Student: The target is methyltransferase like 23 from Gnathostomata: MSKSVNPCFVRKPFTFKNHDGTQTLIVSIPEVLDPQYGMYVWPCAVVLAQYVWTTRENLQKKTVLELGAGVSLPGIVAAKCGSQVILSDSAELPLCLRNCKRSCEVNNLPSVPVVGLTWGEVSPELISLPALDVILGSDVFYEPQDFEDVLVTVSFLLKRNPNGQFWTTYQERSTDWSIEALLHKWDLQCTNIPLDTFHANKSHLAGSTLPGNHTIQMMIVTRG

The starting design is a 63-residue minibinder: GKMTKAQIRITRIEFKRMPFDMADAVIDEQERLGTNSQKALNAFMAIIEELPREFEAFVKRKQ

A model of the two together, with the target as the first chain:
Amino acid sequence: MSKSVNPCFVRKPFTFKNHDGTQTLIVSIPEVLDPQYGMYVWPCAVVLAQYVWTTRENLQKKTVLELGAGVSLPGIVAAKCGSQVILSDSAELPLCLRNCKRSCEVNNLPSVPVVGLTWGEVSPELISLPALDVILGSDVFYEPQDFEDVLVTVSFLLKRNPNGQFWTTYQERSTDWSIEALLHKWDLQCTNIPLDTFHANKSHLAGSTLPGNHTIQMMIVTRG
Amino acid sequence: GKMTKAQIRITRIEFKRMPFDMADAVIDEQERLGTNSQKALNAFMAIIEELPREFEAFVKRKQ
């Protein structure tokens, strides 16, 4: 059994620059090299983080929740840019929650709350959340059995703030379902955000190579 | 009579939505009254925790 010691972390830098290079943000994410821990920054998270960076002036002092945060790159960018951020991942995955906290500590964000939120379940933690201006979710539409759980949770959270938005990036992996049809079932609508409008239509972004990024979609979801 | 696969799926969706509709109603009432009663929240959560067991019992009766 080779798991009797702490996992080996490598700090990976992600660099975000404005158009003329006069503003730079560097975020450091501790990644576990062992794929069994699932502690990597995935391409959808980098694309979403780029959108957060691009829109950062509109996010100052906004209340932001990240669903399925993992190592939390989009949420950490939002916090660095002045948002009041709450990070969340499954309550059943304490290692993921610990990694959210570690990512915050590495970036000098010790006061960012990390909460366990299981998609599709009502919990005291969910009910206690403040009204949210933005919800972030990268790669949350991966397993079809999770789609309804994500959407019922998002629909509930957005009901509490009529101007609230869900910002999400995902890789479309099947033609057996329509995201628009699923959104409509939960009184939600979307606007697709072309990646070139925030310079994310590249195979290399924020200092990271994005394999398979040609299938990444971004949308903003609102109550309809 | 037995439920079809489609009827079971629709019923599962309704059970999935119901706790959130109830939570929304509790939050609306707390906002109307200007209160954040932990006792009321605890009572509500006890009800919510029983819903999965009630659903599975319902499905078994309809086989």

How does it sit on the target?

Tutor: Every structure and effect here comes from a prediction, with no binding measured. The binder's first helix lays I13, K16, R17, F20, A23, D24 and I27 along the target. Its second helix brings L41, F44, M45 and I48 against the target stretch from V122 to I127. Any residue we mention with a number above 100 belongs to the target. Each round is compared with the working design, meaning the best variant so far.

Student: The first round is L41I, at a leucine resting on target I127. True or false: it boosts predicted affinity?

Tutor: False; predicted affinity stays about level. The isoleucine meets target P124 instead, so it probably trades one nonpolar contact for a comparable one. L41 stays.

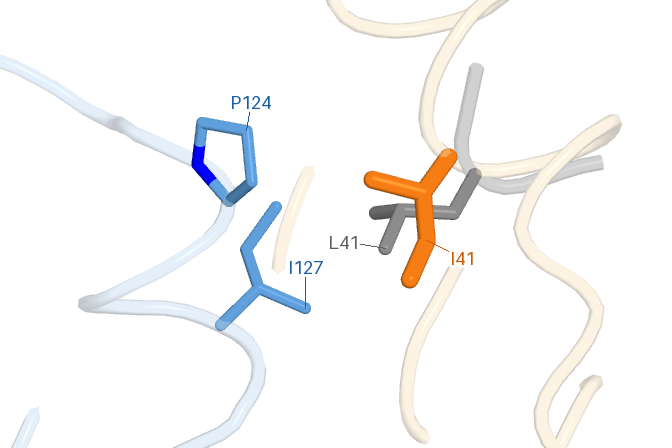
L41I beside target P124 and I127, with the old side chain gray, the new one orange and target residues blue. Each close-up shows one of several predicted models, with close polar atoms joined by dashes; the description keeps to bonds found in a majority of the models.

Student: Binder F20 sits among target G120, E121, V122, L126, V152, T153 and F156. Does F20H reduce the binder's hold?

Tutor: Yes, the predicted hold is reduced, and the variant has no reliable placement on the target. Histidine is smaller and more polar, which probably suits this largely nonpolar pocket poorly. F20 stays.

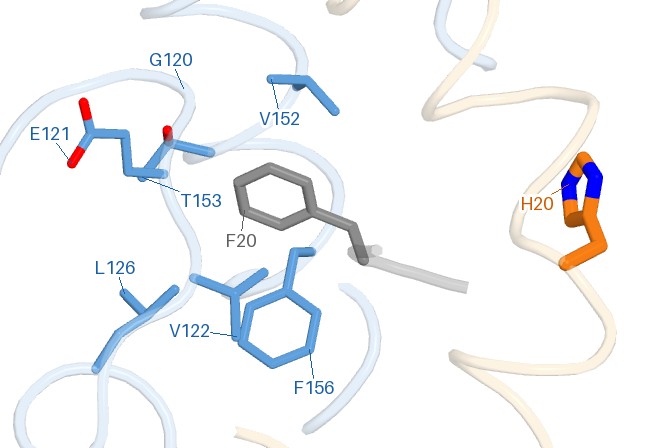
F20H laid onto the earlier design's pose, with target V122, L126, V152 and F156.

Student: Binder R17 hydrogen-bonds to the backbone of target K185 and lies against W186. Up, down or flat: binding after R17N?

Tutor: Down, in the prediction, so R17 remains. The variant's position is too uncertain to describe contacts, but asparagine is probably too short to reach both of arginine's partners.

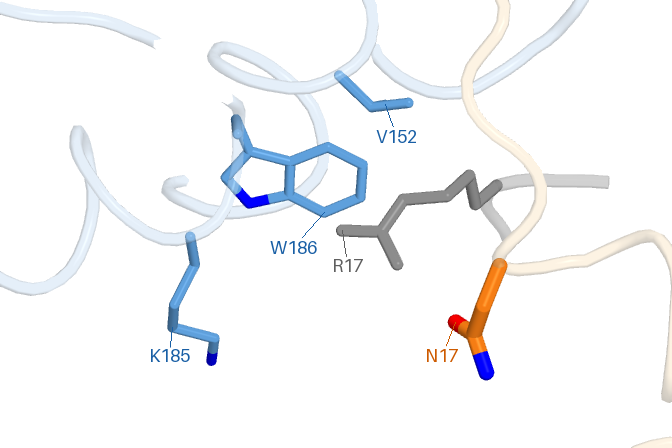
R17N overlaid on the earlier pose, near target V152, K185 and W186.

Student: F20R replaces the ring between target V122 and F156 with arginine. True or false: affinity rises?

Tutor: False; predicted affinity goes down, and no dependable binding arrangement emerges. Burying a charge among nonpolar side chains is likely costly. The working design is unchanged.

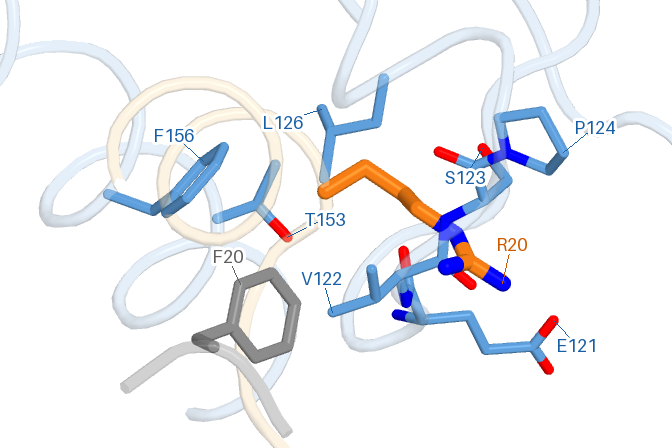
F20R placed on the earlier pose, with target E121, V122, L126 and F156.

Student: P52, in the binder's second helix, has no consistent target contact. Does P52K loosen the hold?

Tutor: No, the predicted hold becomes firmer, and P52K enters the working design. The lysine only grazes target E121, while binder L41 gains contact with P124. Opposite charges may help, as may removing a proline, which lacks the backbone hydrogen needed for regular helical bonding. This mutation cannot separate the two effects.

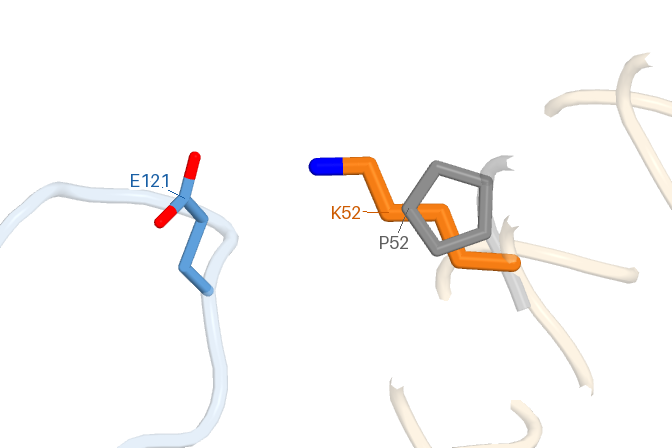
P52K beside target E121.

Student: In this working design, R17 forms a salt bridge with target D187 besides touching K185 and W186. Up, down or flat after R17M?

Tutor: Predicted binding is down, so R17 is kept. Methionine still leans on W186 but loses the backbone hydrogen bond and the salt bridge. Together with R17N, this suggests that the site needs both reach and a polar, preferably positive, tip.

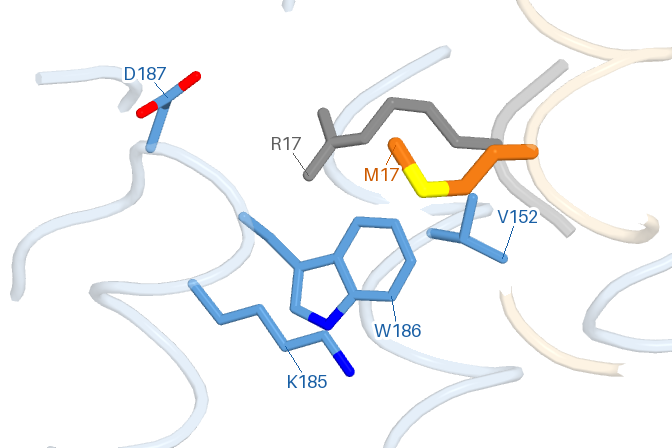
R17M with target V152, K185, W186 and D187.

Student: F20V puts valine where the ring touches target L126, T153 and F156. True or false: that boosts affinity?

Tutor: False; predicted affinity drops sharply, and F20 stays. The binder can no longer be placed with confidence. Being nonpolar is apparently insufficient: valine probably leaves much of the pocket empty, and it is also less comfortable in a helix.

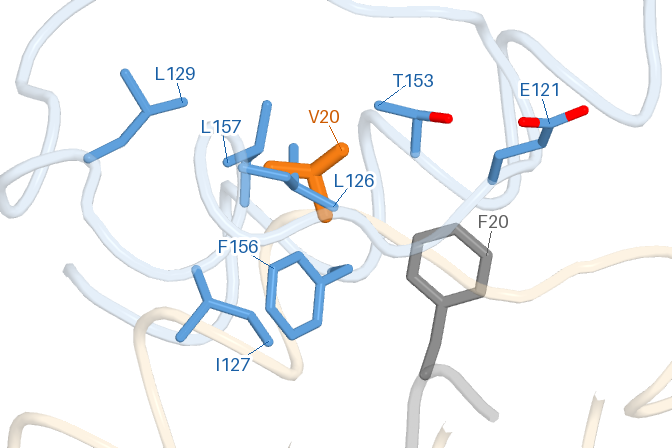
F20V superimposed on the earlier pose, near target L126, I127, T153 and F156.

Student: Binder D24 contacts target F156 and forms a salt bridge with K159. Does D24Q weaken the hold?

Tutor: No, the modelled hold is essentially unaffected. Glutamine touches K159 without the charge pairing or the F156 contact, while binder E31 gains a salt bridge to target R160, which may compensate. D24 is retained.

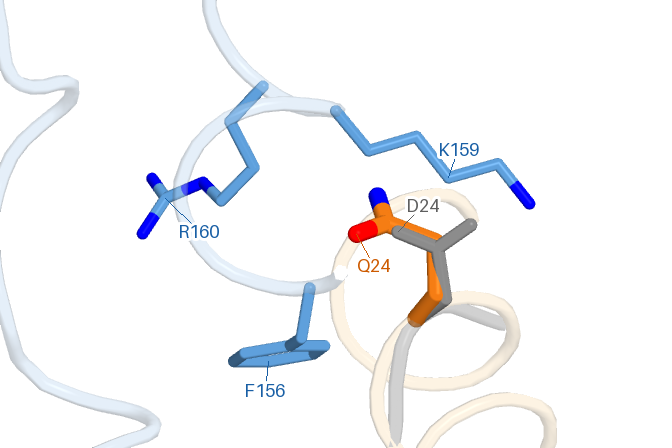
D24Q with target F156, K159 and R160.

Student: Next is F20H with K52 now present, again replacing the ring that spans target V122, V152 and F156. Up, down or flat?

Tutor: Far down, by prediction, with no trustworthy pose. Whatever K52 contributes, it does not seem to offset a smaller, more polar ring in this pocket. The working design keeps F20.

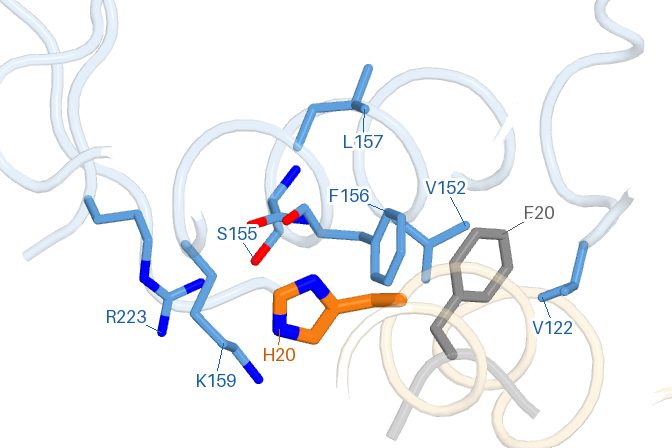
F20H laid onto the earlier pose, with target V122, V152, F156 and K159.

Student: P19, in the binder's first helix, just brushes target V122. True or false: P19L raises affinity?

Tutor: True, predicted affinity goes up greatly, and P19L is carried forward with P52K. Leucine itself still only brushes V122. Elsewhere, binder K16 gains contact with G120 and K52 hydrogen-bonds to the V122 backbone, while A23 loses V122 and L41 loses P124. Leucine's own contact explains little, so the likely benefit is a more regular helix right beside F20.

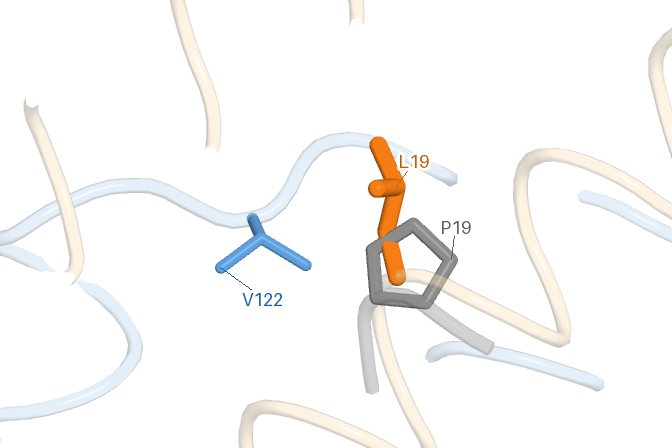
P19L next to target V122.

Student: Binder I48 now makes only glancing contact with target V122. Does I48W reduce the hold?

Tutor: Yes, the computed hold is reduced, so I48 stays. Tryptophan presses against V122 and I127, but binder F44 loses I127 and K52 loses its hydrogen bond to V122. The bulky ring may displace its neighbors at a cost greater than its own contribution.

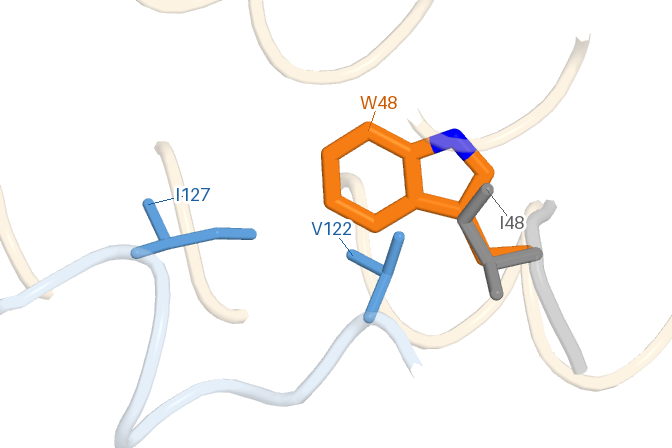
I48W with target V122 and I127.

Student: Binder M45 lies across target V122, S123 and P124. Up, down or flat: binding after M45F?

Tutor: Roughly flat in the prediction. Phenylalanine keeps those partners and adds I127, but binder L41 and F44 both lose I127, and the K52 hydrogen bond disappears. Gains and losses plausibly cancel, and M45 remains.

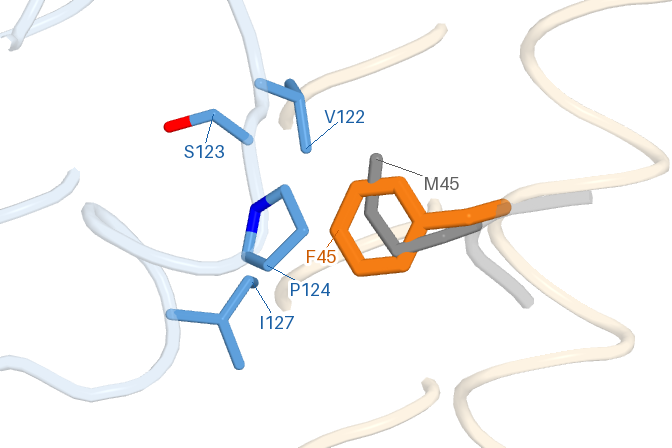
M45F alongside target V122, S123, P124 and I127.

Student: F58, late in the binder's second helix, makes no lasting contact with the target. True or false: F58Y improves affinity?

Tutor: False; expected affinity stays about level. Tyrosine also sits clear of the target, so its added hydroxyl presumably has no partner there. The mutation is not kept.

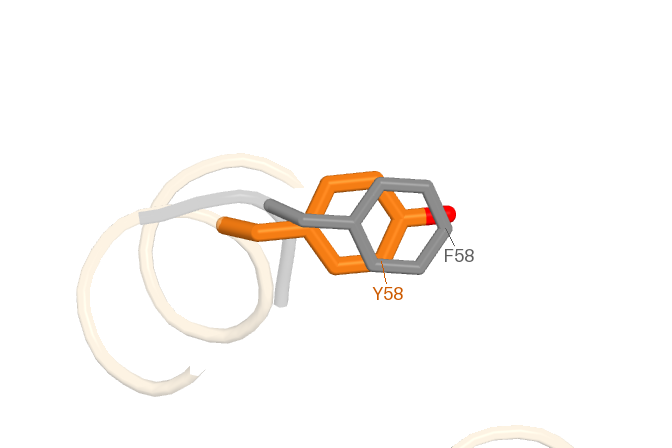
F58Y, with no target residue close enough to be drawn.

Student: Binder D28 forms a salt bridge with target R160. Does D28E lessen the hold?

Tutor: No, the predicted hold hardly changes, and D28 stays. The longer glutamate has no persistent target contact, which suggests that this bridge contributes little. Charge pairs at an interface edge often compete with water.

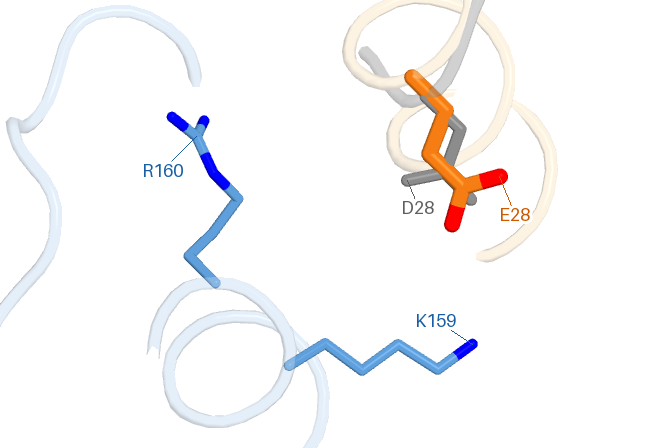
D28E near target K159 and R160.

Student: Binder K16 touches target G120 and pairs with the charge of D149. Up, down or flat after K16S?

Tutor: Modelled binding is down, so K16 remains. Serine hydrogen-bonds to the G120 backbone, but the D149 salt bridge is gone, and binder L41 loses I127. The new bond apparently cannot replace a long, positive side chain.

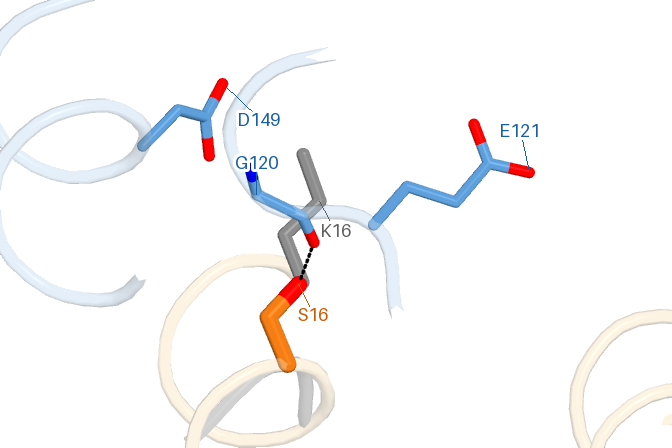
K16S with target G120, E121 and D149.

Student: With both prolines replaced, F20 still occupies the pocket between target V122, L126, V152 and F156. True or false: F20Q boosts affinity?

Tutor: False; predicted affinity falls steeply, and F20 stays. Glutamine retains only V152 and F156, although binder K16 picks up V152. As with the other replacements here, the likely problem is losing a large nonpolar ring that reaches both sides of the pocket.

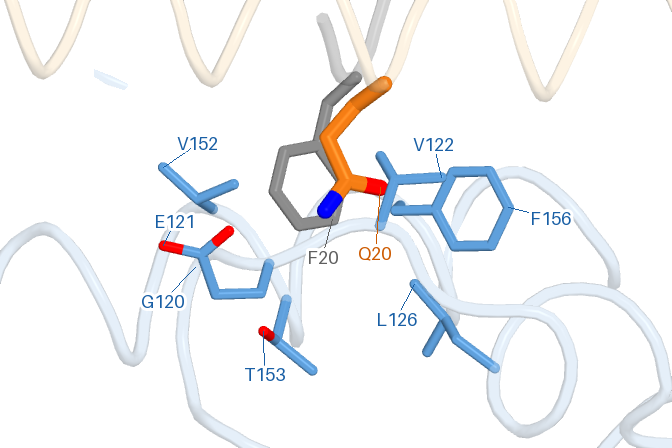
F20Q among target V122, L126, V152, T153 and F156.

Student: Binder R9 only skims target Q145. Does R9K reduce the hold?

Tutor: No, the computed hold is about the same. Lysine skims Q145 too, and keeping the charge at such a peripheral position probably changes little. R9 is retained.

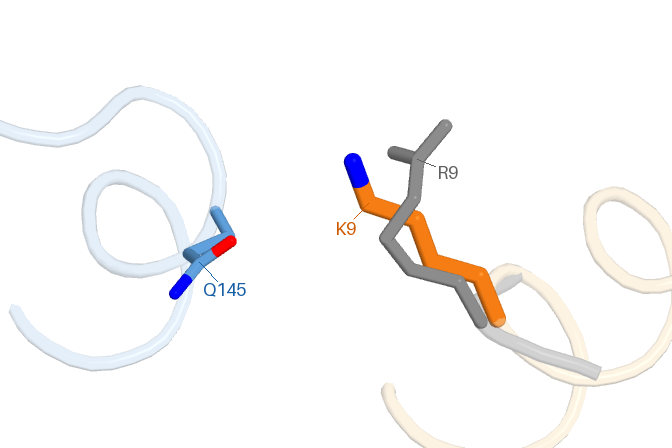
R9K near target Q145.

Student: V26, in the binder's first helix, has no regular partner on the target. Up, down or flat: binding after V26F?

Tutor: Up, according to the prediction, and V26F joins the working design. The ring reaches target I127. Binder A23 regains V122 and L41 regains P124, though K52 loses its backbone hydrogen bond. The larger side chain probably extends the nonpolar interface across a gap that valine cannot span.

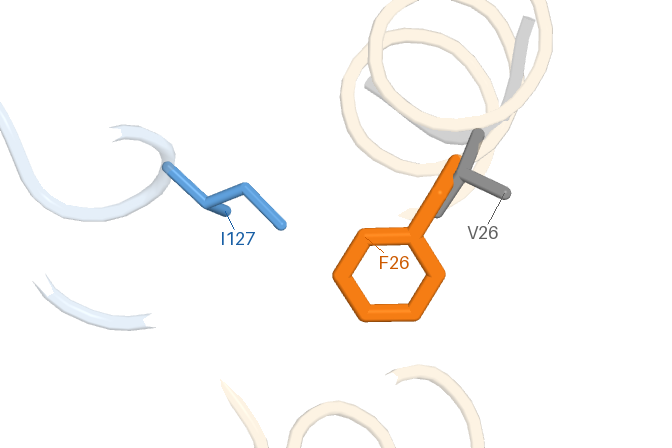
V26F beside target I127.

Student: Which variant ranks highest overall?

Tutor: The one combining P19L, V26F and P52K, which is predicted to bind far better than the start and has a confidently modelled interface: GKMTKAQIRITRIEFKRMLFDMADAFIDEQERLGTNSQKALNAFMAIIEELKREFEAFVKRKQ

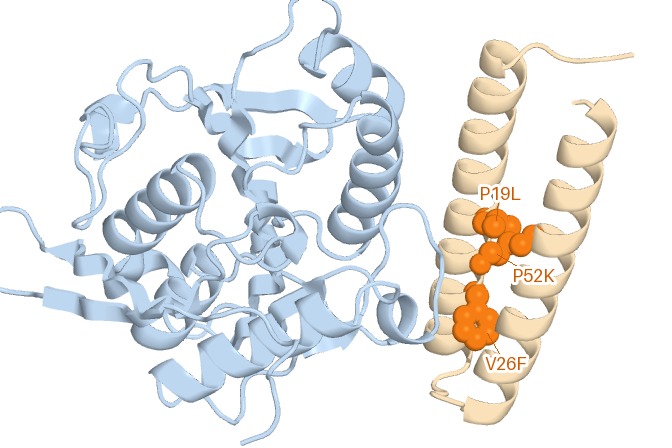
The whole final complex, with the target pale blue, the binder pale orange and the side chains from P19L, V26F and P52K as orange spheres.

Student: So what does this target want from a binder?

Tutor: The predictions favor a large nonpolar ring at binder position 20, in the pocket lined by target V122, L126, V152 and F156. Histidine, arginine, valine and glutamine all fare worse than phenylalanine. They also favor long, positive side chains nearby: lysine at 16 for target D149, and arginine at 17 for the K185 backbone and W186.

Around target I127, they favor a nonpolar cluster of binder A23, I27, L41 and F44, extended by phenylalanine at 26. Bulk has to fit its location, since phenylalanine at 45 brings no clear gain and tryptophan at 48 lowers predicted binding. Binder D24, D28 and E31 pair with target K159 or R160, but the mutations at 24 and 28 suggest that this edge is tolerant, as positions 9, 41 and 58 are of conservative changes.

Finally, the predictions favor leucine at 19 and lysine at 52 over proline, probably for sounder helices, with K52 also forming a salt bridge to target E121 in the final design. They argue against prolines at those helical positions, a small or polar residue at 20, removing the positive side chains at 16 and 17, and crowding position 48.